# Editing a nanobody against a Pseudomonas HEPN AbiU2-like domain-containing protein

Target sequence: MGELDLNGSRGYFKDLAGPAFDDFWCAYQADRPLDRRNFSLVYRRLIAACMLLNHFSDKIAAEFWPGVKKGEDRLKKLEPLIEAVSPAALLKLNACRHFSNDLKHVANKLHSFGSRPRNPGYDDPGEHDVFCFFMKYQDKADPVDLCIAAGDAFNFWRGYYSHEFRL

Starting nanobody, numbered sequentially along the chain: QVQLVESGGGLVQAGGSLRLSCAASGFTVGSAVMAWYRQAPGKEREWVAAISPSGGRTKYADSVKGRFTISRDNAKNTVYLQMNSLKPEDTAVYYCYVKYPRQYWGQGTQVTVSA

Structure prediction before any mutation:
Amino acid sequence: MGELDLNGSRGYFKDLAGPAFDDFWCAYQADRPLDRRNFSLVYRRLIAACMLLNHFSDKIAAEFWPGVKKGEDRLKKLEPLIEAVSPAALLKLNACRHFSNDLKHVANKLHSFGSRPRNPGYDDPGEHDVFCFFMKYQDKADPVDLCIAAGDAFNFWRGYYSHEFRL
Amino acid sequence: QVQLVESGGGLVQAGGSLRLSCAASGFTVGSAVMAWYRQAPGKEREWVAAISPSGGRTKYADSVKGRFTISRDNAKNTVYLQMNSLKPEDTAVYYCYVKYPRQYWGQGTQVTVSA
Repeated sequence: MGELDLNGSRGYFKDLAGPAFDDFWCAYQADRPLDRRNFSLVYRRLIAACMLLNHFSDKIAAEFWPGVKKGEDRLKKLEPLIEAVSPAALLKLNACRHFSNDLKHVANKLHSFGSRPRNPGYDDPGEHDVFCFFMKYQDKADPVDLCIAAGDAFNFWRGYYSHEFRL
Repeated sequence: QVQLVESGGGLVQAGGSLRLSCAASGFTVGSAVMAWYRQAPGKEREWVAAISPSGGRTKYADSVKGRFTISRDNAKNTVYLQMNSLKPEDTAVYYCYVKYPRQYWGQGTQVTVSA
């Protein structure tokens, strides 16, 4: 059943990470009031998208290096390949991984919430502001907008499966 | 994987109507803001209409308000542009567009409105 679709990284991306990102993006882009219920909806879907993207990264790295036992060692091999294609994408992928790892802690210390004006350009008919979820690395660098980072990170892997580049 | 394919363009007399279709694949049409743009010869590509996720809001360029209607059919994963009361100045290549999260464009479909 679903297990065959999820055994490999491609099936996992197509049937879990992709749909989770779709759900997140729909909620994030929906034109809804900035209230607690809608905040919770966007946040929960962001969490799911980032966690599944993080686990997907582990799966594809394991396929590239089946002989390397430690996941972190496999990711250390994957990161230079990603960086060679796009240093910006690596930054966004690492932000999503850091966010996902932080969620395992009893207290979430590394991210904050806010809102920004919806970009009301000609291709966005919405009227309400959008939620922002900022991830702060432990250095003093500018916070990363997790919704944008999740989008960029997911788009990187979509490009890979669309043969826009090779790793 | 994300692909947009426009159809329904053609030659039509002023005052006539056309319905453009944009068949999408690689994502769910209802999950993203989708839009139509057009480009007349020698001009920059200009925005025409947009539709929000779930179809709750639409927006139109002033030049087409009241004449054009953007809609979608989630079951067919397709976005439409119904163009009524066409004018010669509507002559252009029409492009389907989505940002999900990067920009994707279709190949375009030619609309020619004769006087």

Nothing here was measured in a lab: every structure and every effect on binding was computed.

## Tyr97Ile

Tyr97, in the nanobody's CDR3, packed against the target's Asp123 and hydrogen-bonded to it. With isoleucine there, the variant was predicted to bind far more weakly than the starting design, which remained the reference.

No reliable binding geometry emerged. Isoleucine has neither the reach of tyrosine nor its hydroxyl, and either loss could have mattered.

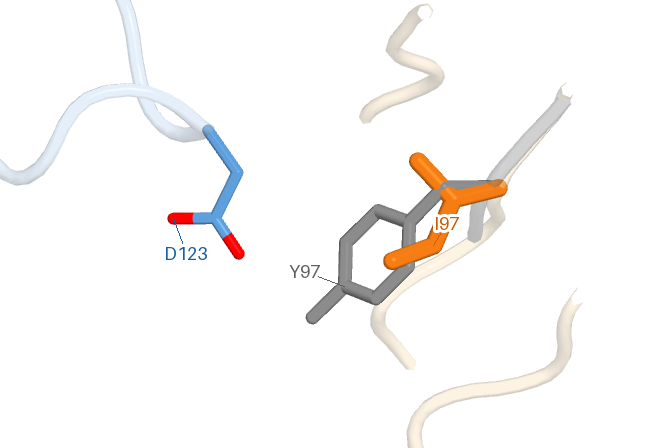
Tyr97Ile overlaid on the reference pose near target Asp123, with the old side chain gray, the new one orange and target residues blue. Throughout, dashed lines are the polar contacts of just the one model drawn; the text follows the consensus of the predictions, so the two can differ.

## Arg102Ile

Also in CDR3, Arg102 lay against target Asn155 and formed a salt bridge with Glu164. Computed binding went up with isoleucine, and this variant became the reference.

Ile102 kept the Asn155 contact without the salt bridge. Elsewhere, the binder's Ser31 gained packing and a backbone hydrogen bond with target Cys26, while its Lys99 backbone bonded to Trp25. A compact hydrophobic side chain may have let the loops settle better.

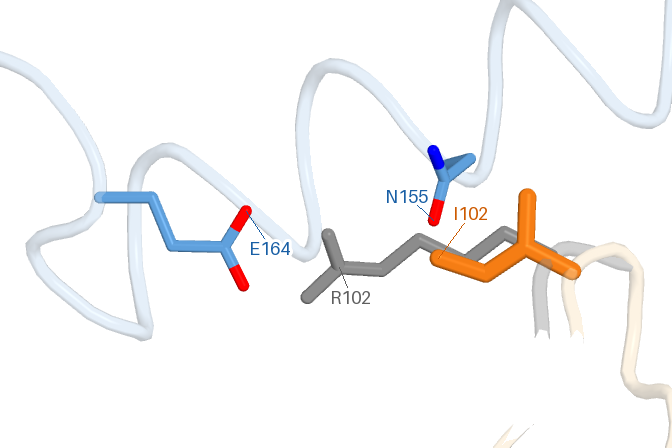
Arg102Ile with target Asn155 and Glu164.

## Ser31Lys

Ser31 in CDR1 touched target Asp22 and Cys26, sharing a backbone hydrogen bond with the latter. The lysine variant was predicted to bind more tightly and was carried forward.

Lys31 formed a salt bridge with Asp22, a plausible benefit on this acidic stretch of helix. The pose also shifted: the binder's Val33 gained contact with Asp123, and its Ala35 and Tyr37 with Gly121, while Trp47, Ala50 and Pro53 each lost some packing. Charge may therefore have been only part of the explanation.

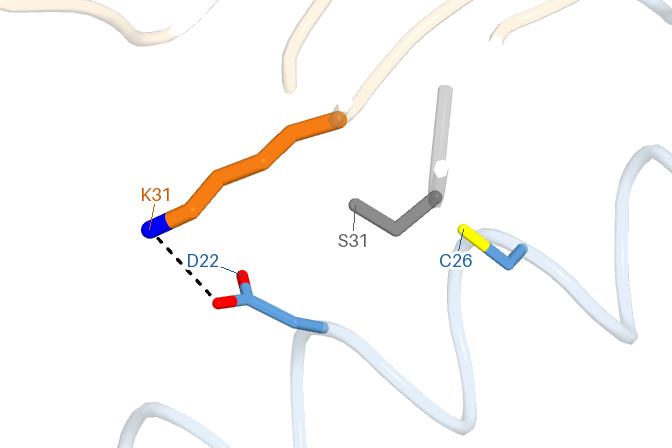
Ser31Lys with target Asp22 and Cys26.

## Thr58Ile/Tyr100Glu

Thr58 in CDR2 only grazed target Pro125, whereas Tyr100 in CDR3 rested on Trp25 and hydrogen-bonded to Asp22. Computed binding fell sharply, and the pair was dropped.

The model could not place this variant confidently. Trading an aromatic ring for a negative charge beside Asp22 was a plausible cause, though the edits were not separated.

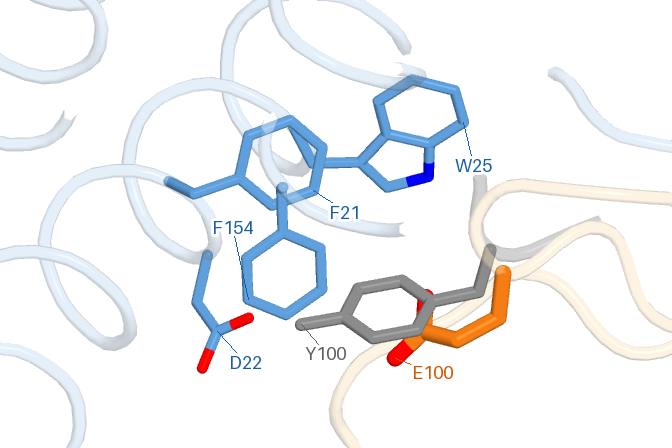
Tyr100Glu overlaid on the reference pose, with target Phe21, Asp22, Trp25 and Phe154.

## Pro53Thr

Pro53 in CDR2 made only marginal contact with target Asp124. Threonine there was predicted to bind much more weakly, so proline stayed.

Thr53 nevertheless touched Cys26 and hydrogen-bonded to Asp124 through both backbone and side chain, and the binder's Ser52 also reached Asp124. These added contacts did not explain the drop. Perhaps proline's rigidity had held the loop in a useful shape.

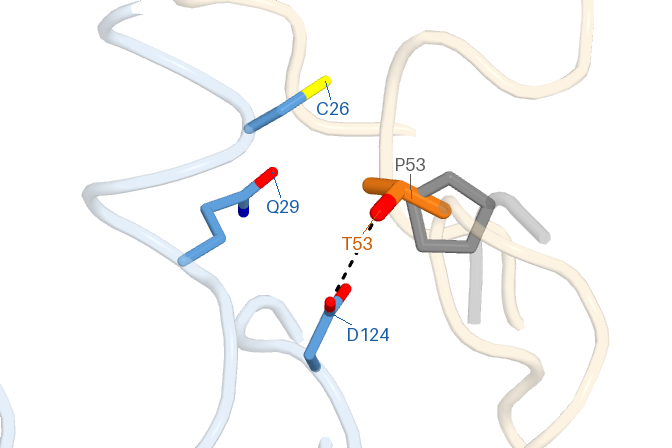
Pro53Thr with target Cys26, Gln29 and Asp124.

## Lys31Tyr/Tyr97Ser/Tyr100Arg

In the reference, Lys31 paired with target Asp22, Tyr97 packed against Gly121 and Tyr122, and Tyr100 engaged Asp22 and Trp25. Computed binding went down steeply with all three replaced, and none of the edits was kept.

There was no dependable pose to inspect. A salt-bridging lysine and both aromatic rings had been removed together, so no single edit could be blamed.

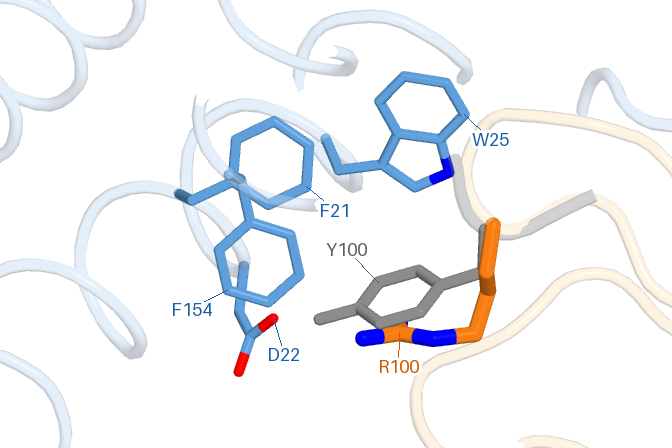
Tyr100Arg overlaid on the reference pose, with target Phe21, Asp22, Trp25 and Phe154.

## Ala32Val

Ala32 in CDR1 had no persistent contact with the target. The valine variant was predicted to bind more weakly and was set aside.

Val32 did not engage the target either. Tyr100 gained packing on target Asp22, but Lys31 lost its salt bridge, and Ala35 and Tyr97 came away from Gly121. The extra bulk may have nudged neighboring residues out of position.

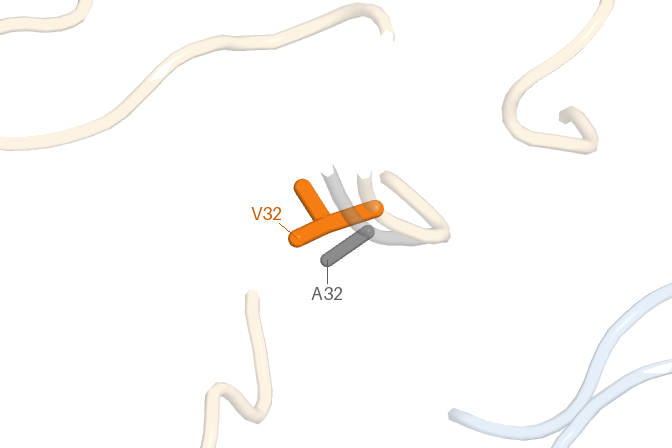
Ala32Val, with no target residue close enough to be drawn.

## Val29Phe/Ser52Gly

Val29 in CDR1 made no steady target contact, and Ser52 in CDR2 just brushed Asp124 and Pro125. Together the edits raised computed binding, giving a new reference.

Neither new residue added contacts of its own. Instead, the binder's Thr28 gained packing and a hydrogen bond with target Asp22, Lys31 moved its salt bridge from Asp22 to Asp23, and Ala35 left Gly121. This suggested an indirect adjustment of the loops, for which either edit could have been responsible.

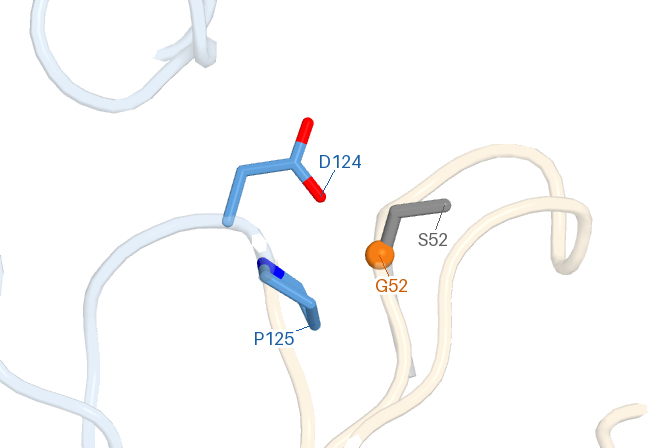
Ser52Gly with target Asp124 and Pro125.

## Val33Phe/Thr58Leu/Tyr97Asn

Val33 in CDR1 sat against target Tyr122, Asp123 and Asp124. Thr58 lightly touched Pro125, as Tyr97 did Gly121 and Tyr122. This variant was predicted to bind far more weakly, leaving the reference unchanged.

Its placement on the target was uncertain. Crowding by Phe33 and removal of the Tyr97 ring were both possible causes, and a contribution from Leu58 could not be excluded.

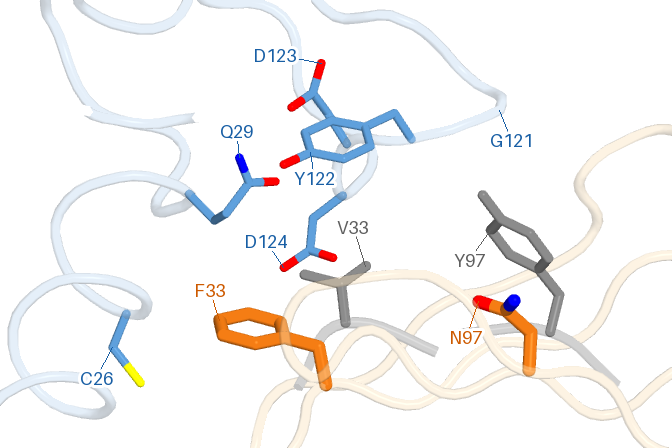
Val33Phe and Tyr97Asn with target Cys26, Gln29 and Gly121 through Asp124.

## Lys31Arg

Lys31 now formed a salt bridge with target Asp23 and packed against Cys26. Computed binding was essentially unchanged with arginine, and lysine was retained.

Arg31 preserved the salt bridge but not the Cys26 packing, suggesting that positive charge mattered more here than exact shape.

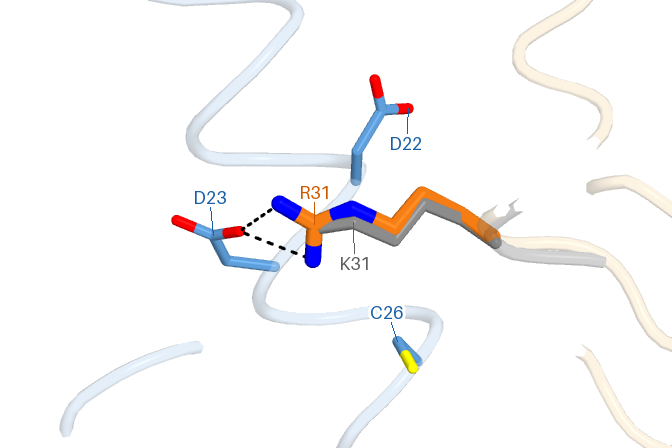
Lys31Arg with target Asp22, Asp23 and Cys26.

## Tyr97Thr

Tyr97 had only a light hold on target Gly121 and Tyr122. Replacing it with threonine sent computed binding far down, so the edit was discarded.

Thr97 made no lasting target contact. The binder's Thr28 also lost its packing on Asp22, and Trp47 its packing on Gly121. As with isoleucine, a smaller side chain served poorly, hinting that the ring supported the interface more than its direct contacts implied.

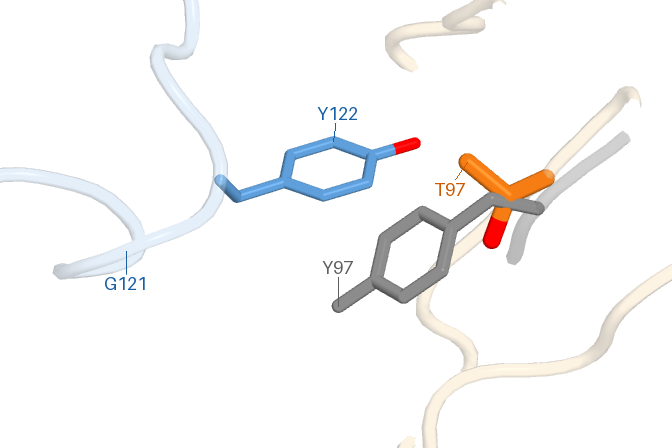
Tyr97Thr with target Gly121 and Tyr122.

## Ile102Leu

Ile102 packed against target Asn155. Its isomer leucine was predicted to bind more weakly, and isoleucine stayed.

Leu102 touched the same residue, so the contacts offered no explanation. Isoleucine branches closer to the backbone, which may have suited the shape of CDR3.

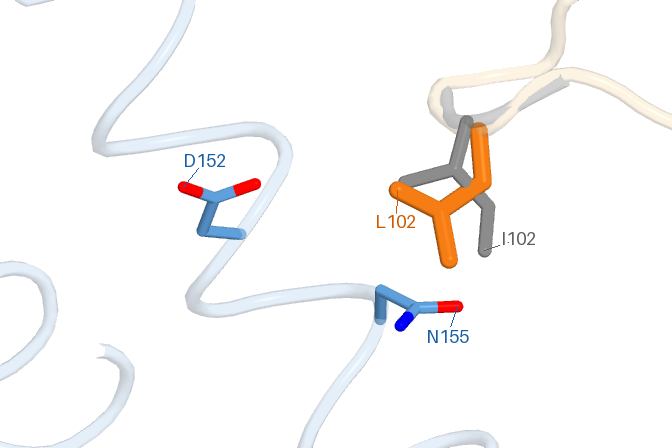
Ile102Leu with target Asp152 and Asn155.

## Lys31Arg/Arg57Phe

The binder's Lys31 engaged target Asp23 and Cys26. Arg57 in CDR2 formed a salt bridge with the target's Asp31, packed on Pro125 and hydrogen-bonded to that proline's backbone. Computed binding dropped heavily, and the reference stood.

No trustworthy pose was found. Because Lys31Arg alone had been neutral, Arg57Phe was the likelier cause, perhaps because a rigid, nonpolar ring fitted badly among acidic residues.

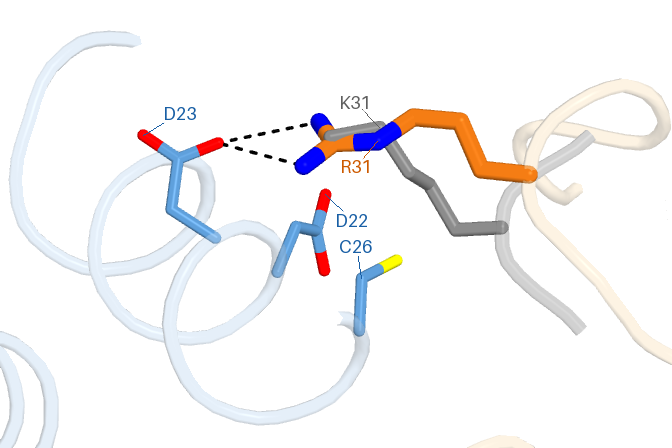
Lys31Arg with target Asp22, Asp23 and Cys26.

## Tyr100Asp

Tyr100 packed against target Asp22 and Trp25 and hydrogen-bonded to Asp22. With aspartate, the variant was predicted to bind much more weakly and was not kept.

The model settled on no convincing arrangement. Aspartate would likely repel Asp22 and could not replace the ring against Trp25. Losing that ring was also common to the earlier glutamate and arginine variants.

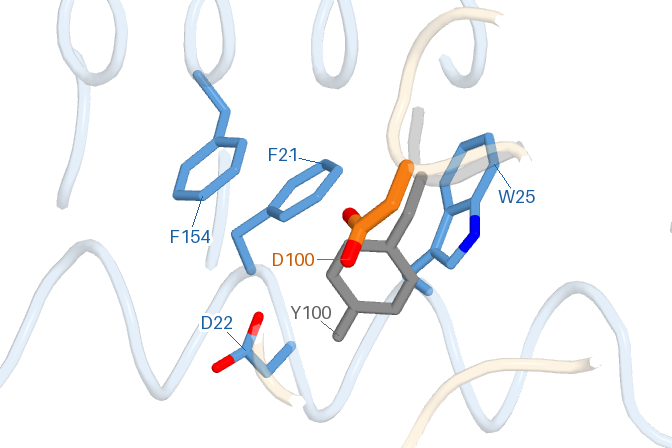
Tyr100Asp overlaid on the reference pose, with target Phe21, Asp22, Trp25 and Phe154.

## Arg57Ser/Gln103Asp/Tyr104Phe

Arg57 engaged target Asp31 and Pro125. In CDR3, Gln103 had no steady target contact, while Tyr104 hydrogen-bonded to Asn155 and Arg158. Computed binding went up, and the triple variant became the reference.

Ser57 hydrogen-bonded to Asp124 and still touched Pro125, Phe104 packed against Arg158, and Asp103 stayed clear of the target. The gain could not be assigned to one edit. Still, the Asp31 salt bridge appeared dispensable here, which pointed to bulk or lost polarity as the earlier problem with Phe57.

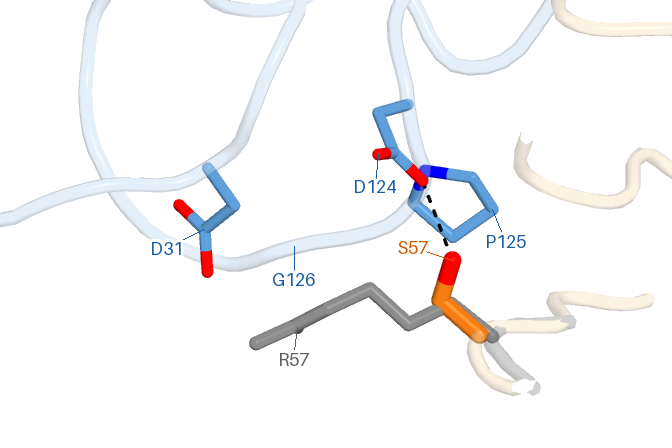
Arg57Ser with target Asp31, Asp124, Pro125 and Gly126.

## Val33Ile

Val33 nestled among target Gln29, Tyr122, Asp123 and Asp124. The isoleucine variant was predicted to bind far more weakly, so valine remained.

Ile33 lost contact with Tyr122 but kept the others. The site probably had little room for even one more carbon, consistent with the earlier variant containing Phe33.

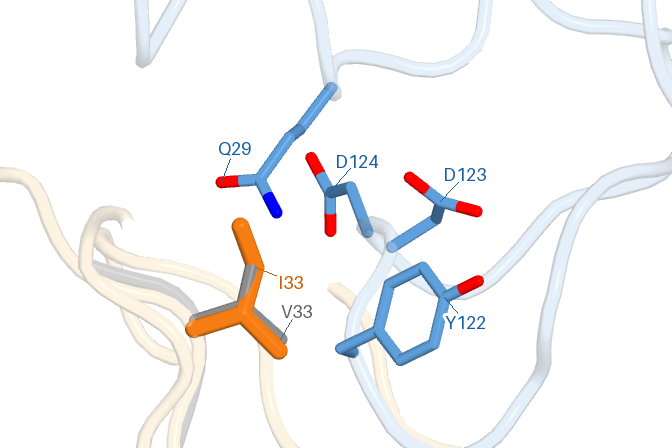
Val33Ile with target Gln29, Tyr122, Asp123 and Asp124.

## The final design and what the target favors

The best design carried Val29Phe/Ser31Lys/Ser52Gly/Arg57Ser/Arg102Ile/Gln103Asp/Tyr104Phe. It had a confidently modelled interface and was predicted to bind far more tightly than the starting nanobody.

Final sequence: QVQLVESGGGLVQAGGSLRLSCAASGFTFGKAVMAWYRQAPGKEREWVAAIGPSGGSTKYADSVKGRFTISRDNAKNTVYLQMNSLKPEDTAVYYCYVKYPIDFWGQGTQVTVSA

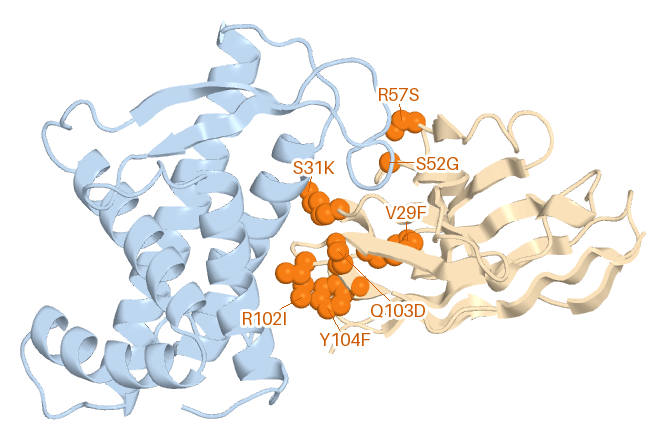
The final complex, with the target pale blue, the binder pale orange and side chains that differ from the start as orange spheres.

On the target's helices, the predictions favored binder Tyr100 against Asp22 and Trp25, a positive side chain at position 31 near Asp22 and Asp23, and isoleucine over arginine or leucine at 102, against Asn155. The binder's Pro101, never edited, packed among Phe21, Trp25, Gly151, Phe154 and Asn155, while its Phe104 lay against Arg158.

Along the target loop from Pro120 to Pro125, the predictions favored keeping the large Tyr97 ring and the compact Val33, with framework Tyr37 and Trp47 adding contacts. Small, polar Ser57 suited Asp124, at least alongside its companion edits.

The predictions argued against an acidic residue at binder position 100, a smaller one at 97, extra bulk at 32 or 33, and threonine in place of Pro53. They also cast doubt on phenylalanine at 57. Overall, they favored close shape matching over simply adding hydrogen bonds or preserving every salt bridge.